# A minibinder against 5-carboxymethyl-2-hydroxymuconate Delta-isomerase

The target is 5-carboxymethyl-2-hydroxymuconate Delta-isomerase from Limnobacter, possibly only one domain of it.

Target sequence: MPQVTIQTSGNLRRLDPDWLMLQVNRTLLNSGLFVEADLKIRVLRCDEFRIGADQFDPAFHGFVAVTVAVLSGRDFTVRERLGQMVQRTVERCVQECAQSMQVQVTTEVVEIQPEMYFKTVLGGSSPA

Starting binder, 63 residues: MTLEEFERAFGDGSPIAFFLLLEAEDPEEARSIAREKLKSGEINIDNLAGTEEEKAAFLRSLQ

Backbone model:
């Protein structure tokens, strides 16, 4: 842990997913709370999406939705600050490429119970 | 401190300094902590995760 999922509307053609993932992982690493190798992040481009109902305009409306999953046990204030910093990072990245689009950027932080989190490292030399 | 206070204090260096947002209660304490960690070698600017522009902005905010 942590695990980050970024879902983007498929119409954000100028959004660089590699740069976005790097900036978010840098933000998390700079918190001092995590081991770098545990920072797993992915971007899921949603080729099919909708925002609202009859007022949806896919030429001008998009979204970037971020979920940061962490193990439970951190204080509320720490989790709030993680979400705020990730949100600000994503805002900066999206602002660079949004042009004339209206892009909704959201971030949520969710907790995973440690007893329901299972991890194994396969391949290579793994210390036991 | 609030995220807005933190960003006002560290500007474009804010992404480098995220640990200070968690450790300090106000901007002056954050600067004091940062100066001490840099002087002692507890942190090294070259090892912080960020662009060279962000690192430079962070160091300027400590002057």
């Amino acid at each position: 842990m942590p695990q980050v999922t970024i879902q983007t509307s498929g119409n954000l053609r100028r959004l660089d997913p590699d740069w976005l993932m790097l900036q978010v992982n840098r933000t998390l690493l700079n918190s001092g709370l995590f081991v770098e190798a545990d920072l797993k992040i992915r971007v899921l481009r949603c080729d099919e999406f909708r925002i609202g109902a009859d007022q949806f305009d896919p030429a001008f409306h998009g979204f970037v939705a971020v979920t940061v999953a962490v193990l439970s046990g951190r204080d509320f204030t720490v989790r709030e600050r993680l979400g705020q910093m990730v949100q600000r990072t994503v805002e900066r990245c999206v602002q660079e490429c949004a042009q004339s689009m209206q892009v909704q950027v959201t971030t949520e932080v969710v907790e995973i119970q440690p007893e329901m989190y299972f991890k194994t490292v396969l391949g290579g030399s793994s210390p036991a | 401190m609030t995220l807005e206070e933190f960003e006002r204090a560290f500007g474009d260096g804010s992404p480098i300094a995220f640990f200070l947002l968690l450790e300090a209660e106000d901007p002056e304490e954050a600067r004091s902590i940062a100066r001490e960690k840099l002087k002692s070698g507890e942190i090294n600017i070259d090892n912080l995760a960020g662009t060279e522009e962000e690192k430079a902005a962070f160091l300027r905010s400590l002057q």

Every structure and every outcome described here was computed by a prediction model, not measured.

## The binder's helix 2 and helix 1

The first mutant was L22D, in the binder's helix 2. Its predicted effect was strongly unfavorable for binding, so the starting design remained the incumbent. L22 had packed against the target's L33 and R81. With D22, the model could not place the residue with confidence. The likely problem is that a charged side chain is a poor substitute for a greasy one beside L33, even with R81 close by.

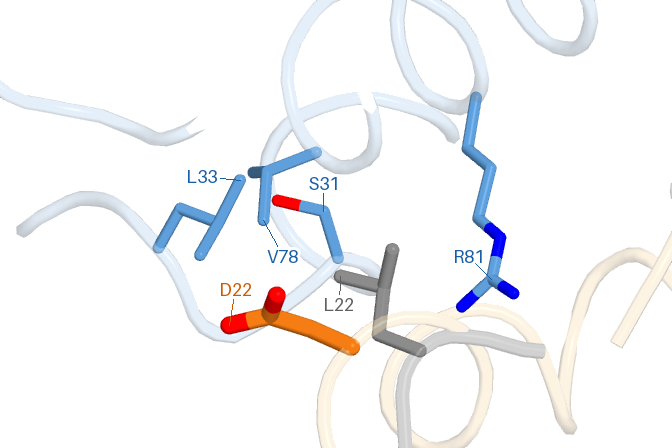
Close-up of L22D, with the old side chain in gray, the new one in orange and the target's S31, L33, V78 and R81 in blue. These views use one predicted model apiece and draw its polar contacts as dashes; the text follows the consensus of the predictions, so the two can differ.

L22E put a longer acid at the same helix 2 position. The mutant was predicted to bind far more loosely than the incumbent, which was kept. The leucine's packing on the target's L33 and R81 was again replaced by a residue with no dependable position. The extra length did not rescue the acid, which fits the inference that this spot favors a hydrophobic side chain over a negative charge.

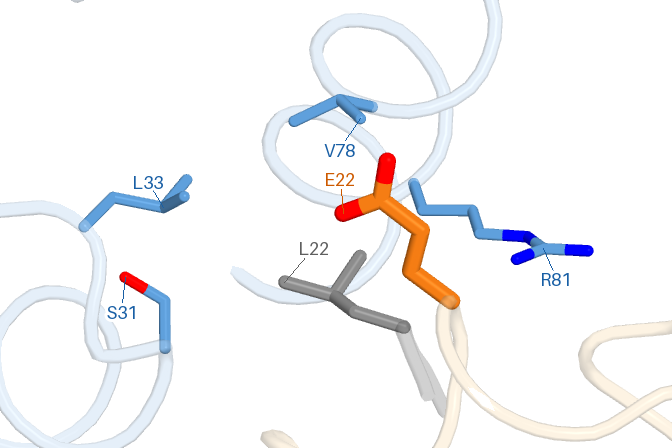
Close-up of L22E, with the target's S31, L33, V78 and R81.

The next replacement was E7T, in the binder's helix 1. With it in place, predicted binding fell, and the incumbent stood. E7 had formed salt bridges with the target's R88 and R92 and had also packed on R88. Threonine carries no charge, so it could not replace those salt bridges, and its own contacts were not reliably modelled. Loss of the charge is the probable reason.

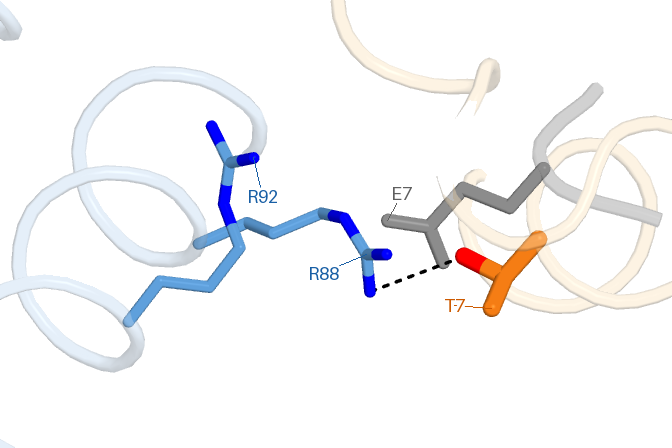
Close-up of E7T, with the target's R88 and R92.

F19I returned to helix 2. The computed effect on affinity was severely detrimental, and the incumbent was unchanged. F19 had made a backbone-to-backbone hydrogen bond with the target's N30, and the model gave no trustworthy pose for I19. Because isoleucine also has a backbone, that bond alone does not explain the loss. The missing aromatic ring may matter, but the contacts do not show how.

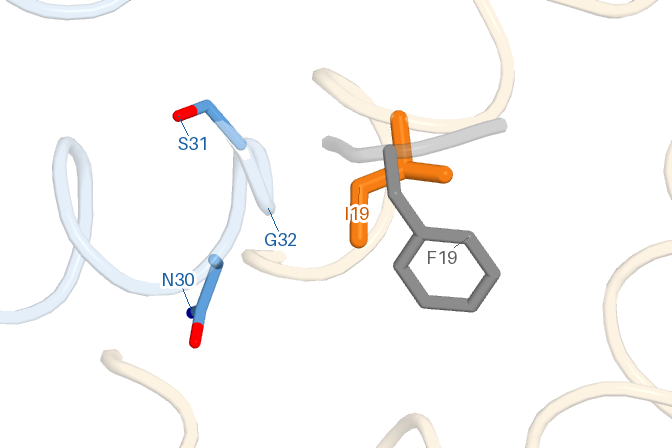
Close-up of F19I, with the target's N30, S31 and G32.

## Helix 2, helix 1 and the A49 loop

L21E, also in helix 2, was predicted to weaken binding to the target by a wide margin. It was not carried forward. L21 had packed on the target's R81 and M85, whereas E21 had no clear placement. An acid might have been expected to suit R81, but it is a poor match for the hydrophobic M85, and that mismatch may have outweighed any benefit.

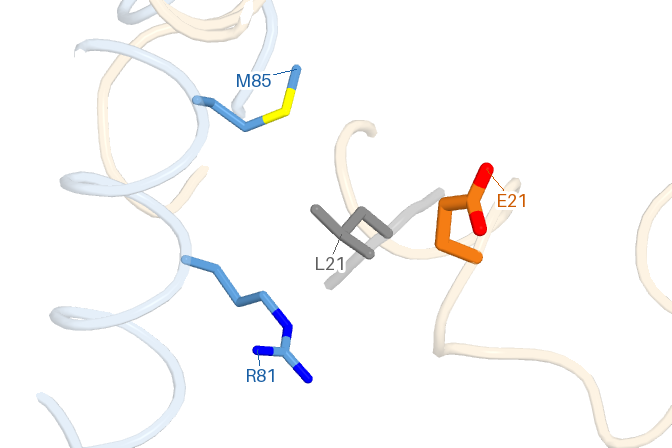
Close-up of L21E, laid onto the earlier design's pose, with the target's R81 and M85.

When E7 in helix 1 was replaced by arginine, as E7R, contact with the target was expected to weaken greatly, and the incumbent stayed. The original glutamate had paired with the target's R88 and R92. Arginine brings a positive charge to two positive charges, so repulsion is the natural inference. The model no longer gave this residue a firm position. The predicted loss was larger than with the uncharged threonine.

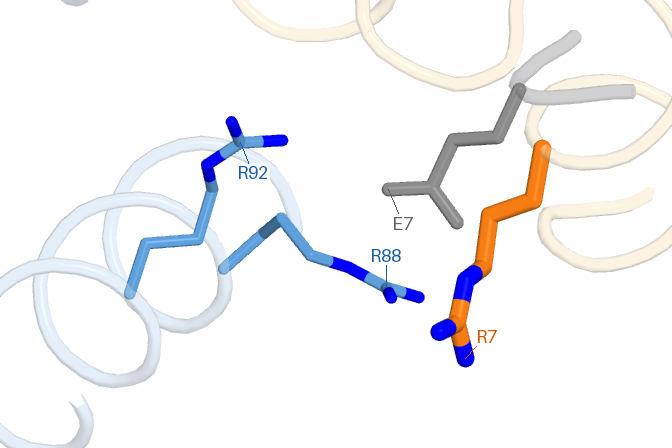
Close-up of E7R, with the target's R88 and R92.

F19Q tested a polar side chain at the helix 2 position where isoleucine had been tried. The predicted effect was strongly unfavorable, and the incumbent was retained. F19's backbone bond to the target's N30 gave way to an uncertain pose. Neither a polar chain nor an aliphatic one replaced phenylalanine successfully, which is consistent with a need for the aromatic ring, though the listed contacts do not prove it.

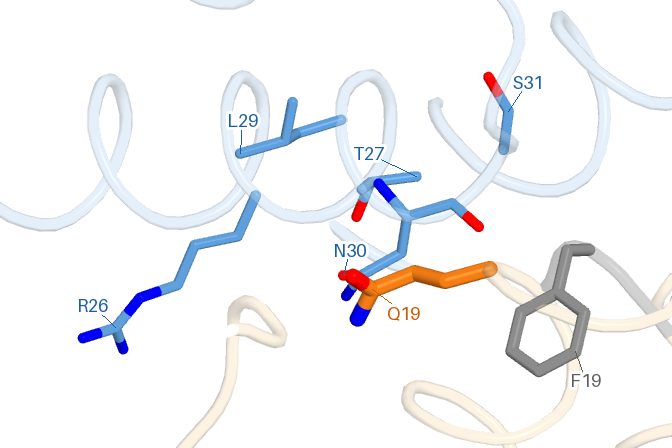
Close-up of F19Q, laid onto the earlier design's pose, with the target's R26, T27, L29, N30 and S31.

A49T lies in a binder loop. This mutant was predicted to be looser than the incumbent, which was kept. A49 had packed on the target's R26 and used its backbone to hydrogen-bond to N30. No contact of T49 could be assigned with confidence. Threonine is larger and more polar than alanine, so the spot may have little room for it, but that is only a tentative reading.

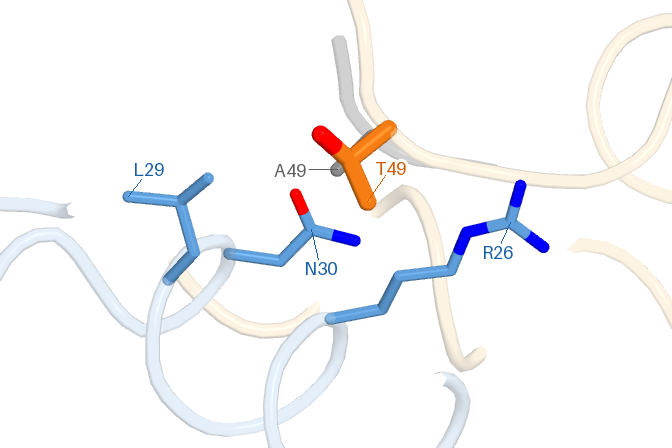
Close-up of A49T, with the target's R26, L29 and N30.

## The R81 side of helix 2 and its neighbors

With L21F in helix 2, predicted binding rose, and this mutant became the new incumbent. L21 had packed on the target's R81 and M85. F21 kept both contacts, added Q84, and made a backbone hydrogen bond to R81. Elsewhere, the binder's A24 gained a backbone bond to R81 while M1 lost its own. The larger aromatic side chain probably offers more contact surface, though the shifts around it may also have contributed.

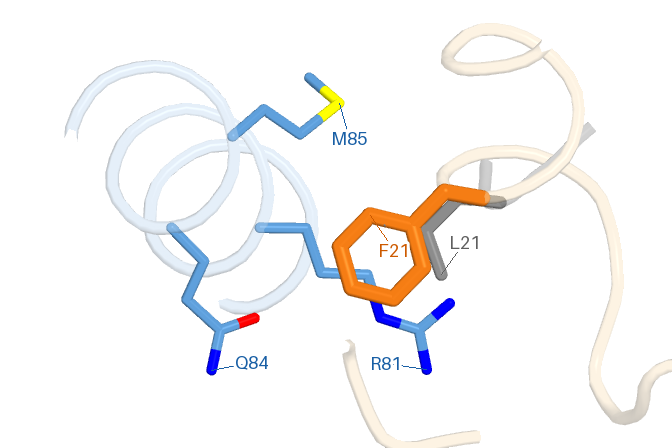
Close-up of L21F, with the target's R81, Q84 and M85.

E23W, in the loop after helix 2, was built on the L21F design. Its computed effect on affinity was detrimental, and the incumbent held. E23 had made no steady contact with the target. W23 packed on the target's L33 and V78, and the binder's L22 gained a backbone bond to R81. These gains do not explain the poorer result. They show that added contacts need not bring better predicted binding.

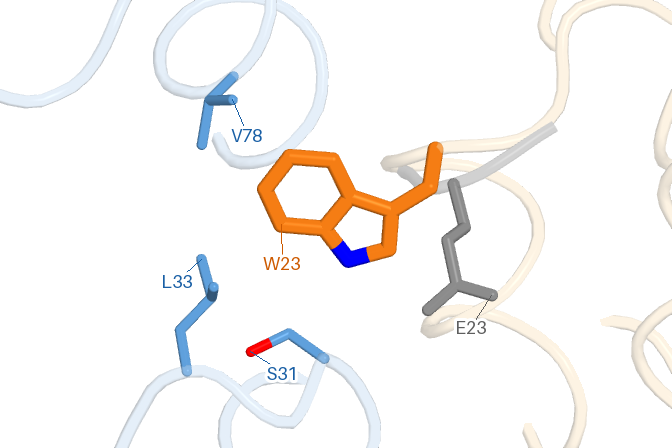
Close-up of E23W in the L21F design, with the target's S31, L33 and V78.

S14V, in helix 2, was predicted to leave binding essentially unchanged, and it was not carried forward. S14 had no steady target contact, and V14 only grazed the target's R92. Exchanging a small polar residue for a small hydrophobic one at the margin of the interface appears to have given the target little to respond to.

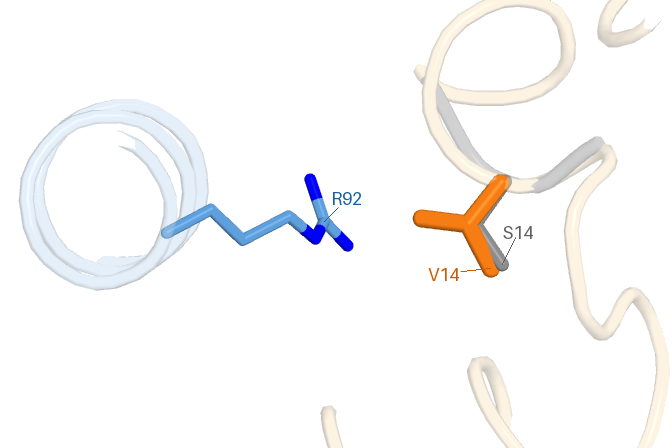
Close-up of S14V, with the target's R92.

## The L20 position, the E23 loop and helix 3

When L20 in helix 2 was replaced by alanine, as L20A, contact with the target was expected to strengthen greatly. The mutant became the new incumbent, now carrying both L21F and L20A. Neither L20 nor A20 steadily touched the target. Elsewhere, the binder's L48 began to pack on N30, while E7 lost its packing on R88. The smaller side chain may have let the binder settle differently, but the contacts do not fully account for so large a gain.

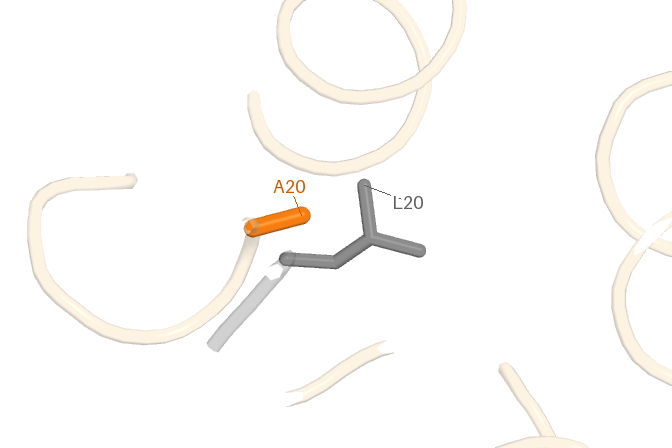
Close-up of L20A, with no target residue near enough to be drawn.

E23W was then repeated in this new background. The predicted effect was strongly unfavorable for binding, and the incumbent remained. Here E23 packed on the target's V78, although its negative charge lay close to that of D75. Tryptophan removed the like charge, yet its pose was not dependable. Its bulk may be hard to accommodate, since it also did poorly in the earlier background.

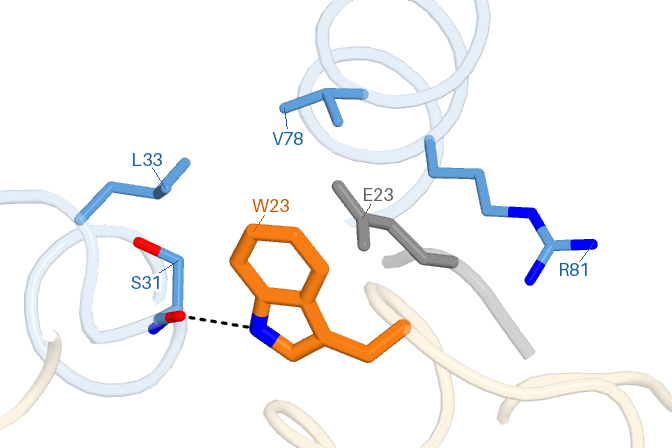
Close-up of E23W in the design carrying L20A, with the target's S31, L33, V78 and R81.

E29Q, in helix 3, was predicted to be on par with the incumbent, which was kept. Neither E29 nor Q29 made a steady contact with the target. Removing a charge that does not engage the target would be expected to matter little.

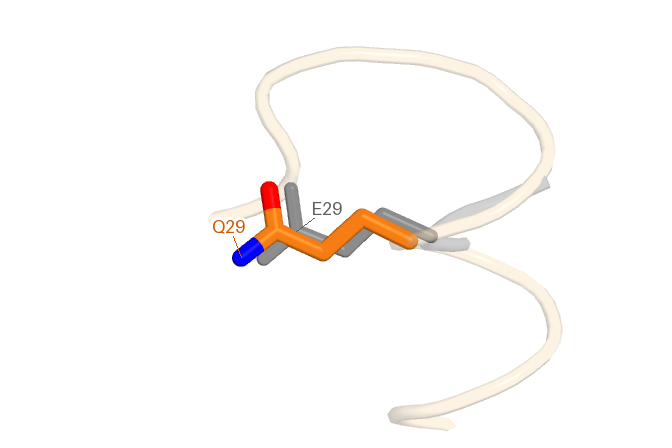
Close-up of E29Q, with no target residue near enough to be drawn.

## The contacts with R81 and the arginine pair

With A24D in the loop after helix 2, predicted binding fell sharply, and the incumbent stood. A24 had made a backbone hydrogen bond to the target's R81, and D24 had no clear pose. Aspartate still has a backbone, so its larger, charged side chain is the more likely source of trouble.

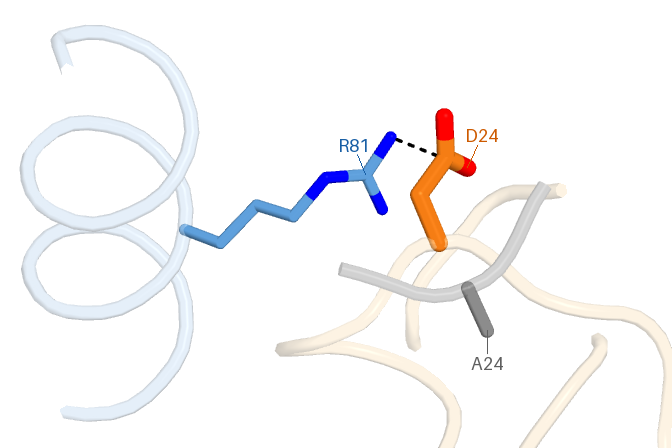
Close-up of A24D, with the target's R81.

M1E changed the first residue of the binder, in a loop. The computed effect on affinity was heavily detrimental, and the incumbent was unchanged. M1 had made a backbone hydrogen bond to the target's R81, while E1 was not placed reliably. An acid near an arginine might have looked promising, and the contacts do not explain why it fared so badly.

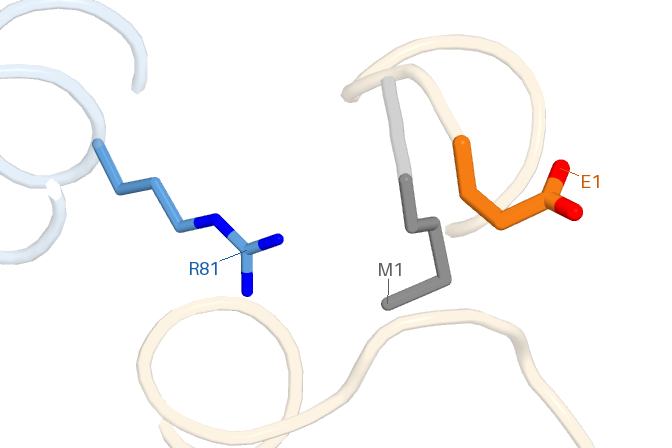
Close-up of M1E, with the target's R81.

E7W, in helix 1, was predicted to weaken binding to the target severely, and it was set aside. E7 had held salt bridges with the target's R88 and R92. W7 packed on M85 instead. Hydrophobic contact apparently did not make up for the lost charge pairing.

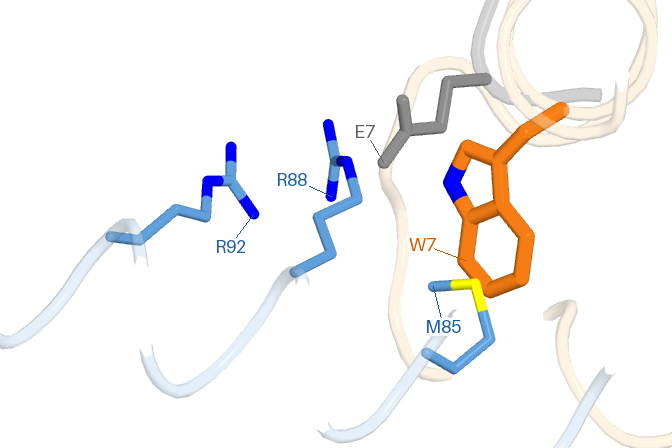
Close-up of E7W, with the target's M85, R88 and R92.

The best design overall is therefore the starting binder with L21F + L20A, predicted to bind far better than the start.

Final binder: MTLEEFERAFGDGSPIAFFAFLEAEDPEEARSIAREKLKSGEINIDNLAGTEEEKAAFLRSLQ

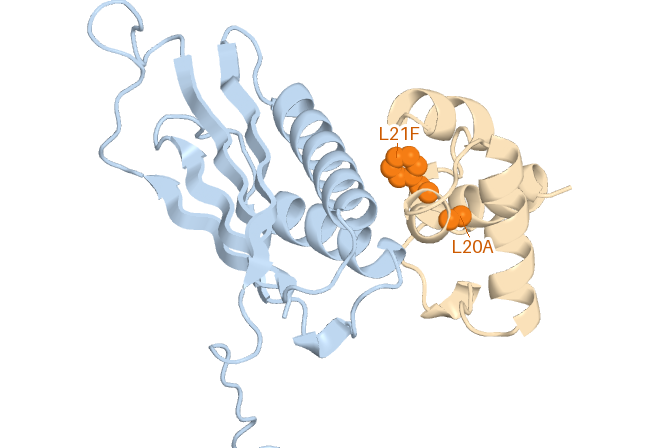
The whole final complex, with the target in pale blue, the binder in pale orange and the side chains that differ from the start as orange spheres.

## What this target wants from a binder

The predictions favor a negative charge facing the target's R88 and R92. Glutamate at position 7 outperformed threonine, arginine and tryptophan, so both neutral and positive side chains are best avoided there.

Beside R81, M85 and L33, they favor hydrophobic side chains in helix 2. Position 21 did best with phenylalanine, then leucine, and badly with glutamate. Position 22 kept its leucine over either acid. Nearby arginine is thus not sufficient reason to introduce an acid. Phenylalanine at 19 also beat isoleucine and glutamine, for reasons the contacts leave open.

Where the binder's loops meet the target, the original small alanines at 24 and 49 were preferred to the single alternative tried at each, as was methionine at 1. At 23, tryptophan is best avoided, even though it can find hydrophobic contacts.

Alanine at position 20 was strongly favored despite touching nothing on the target, so residues outside the direct contacts deserve attention too. Positions 14 and 29 seemed indifferent to the one replacement tested at each.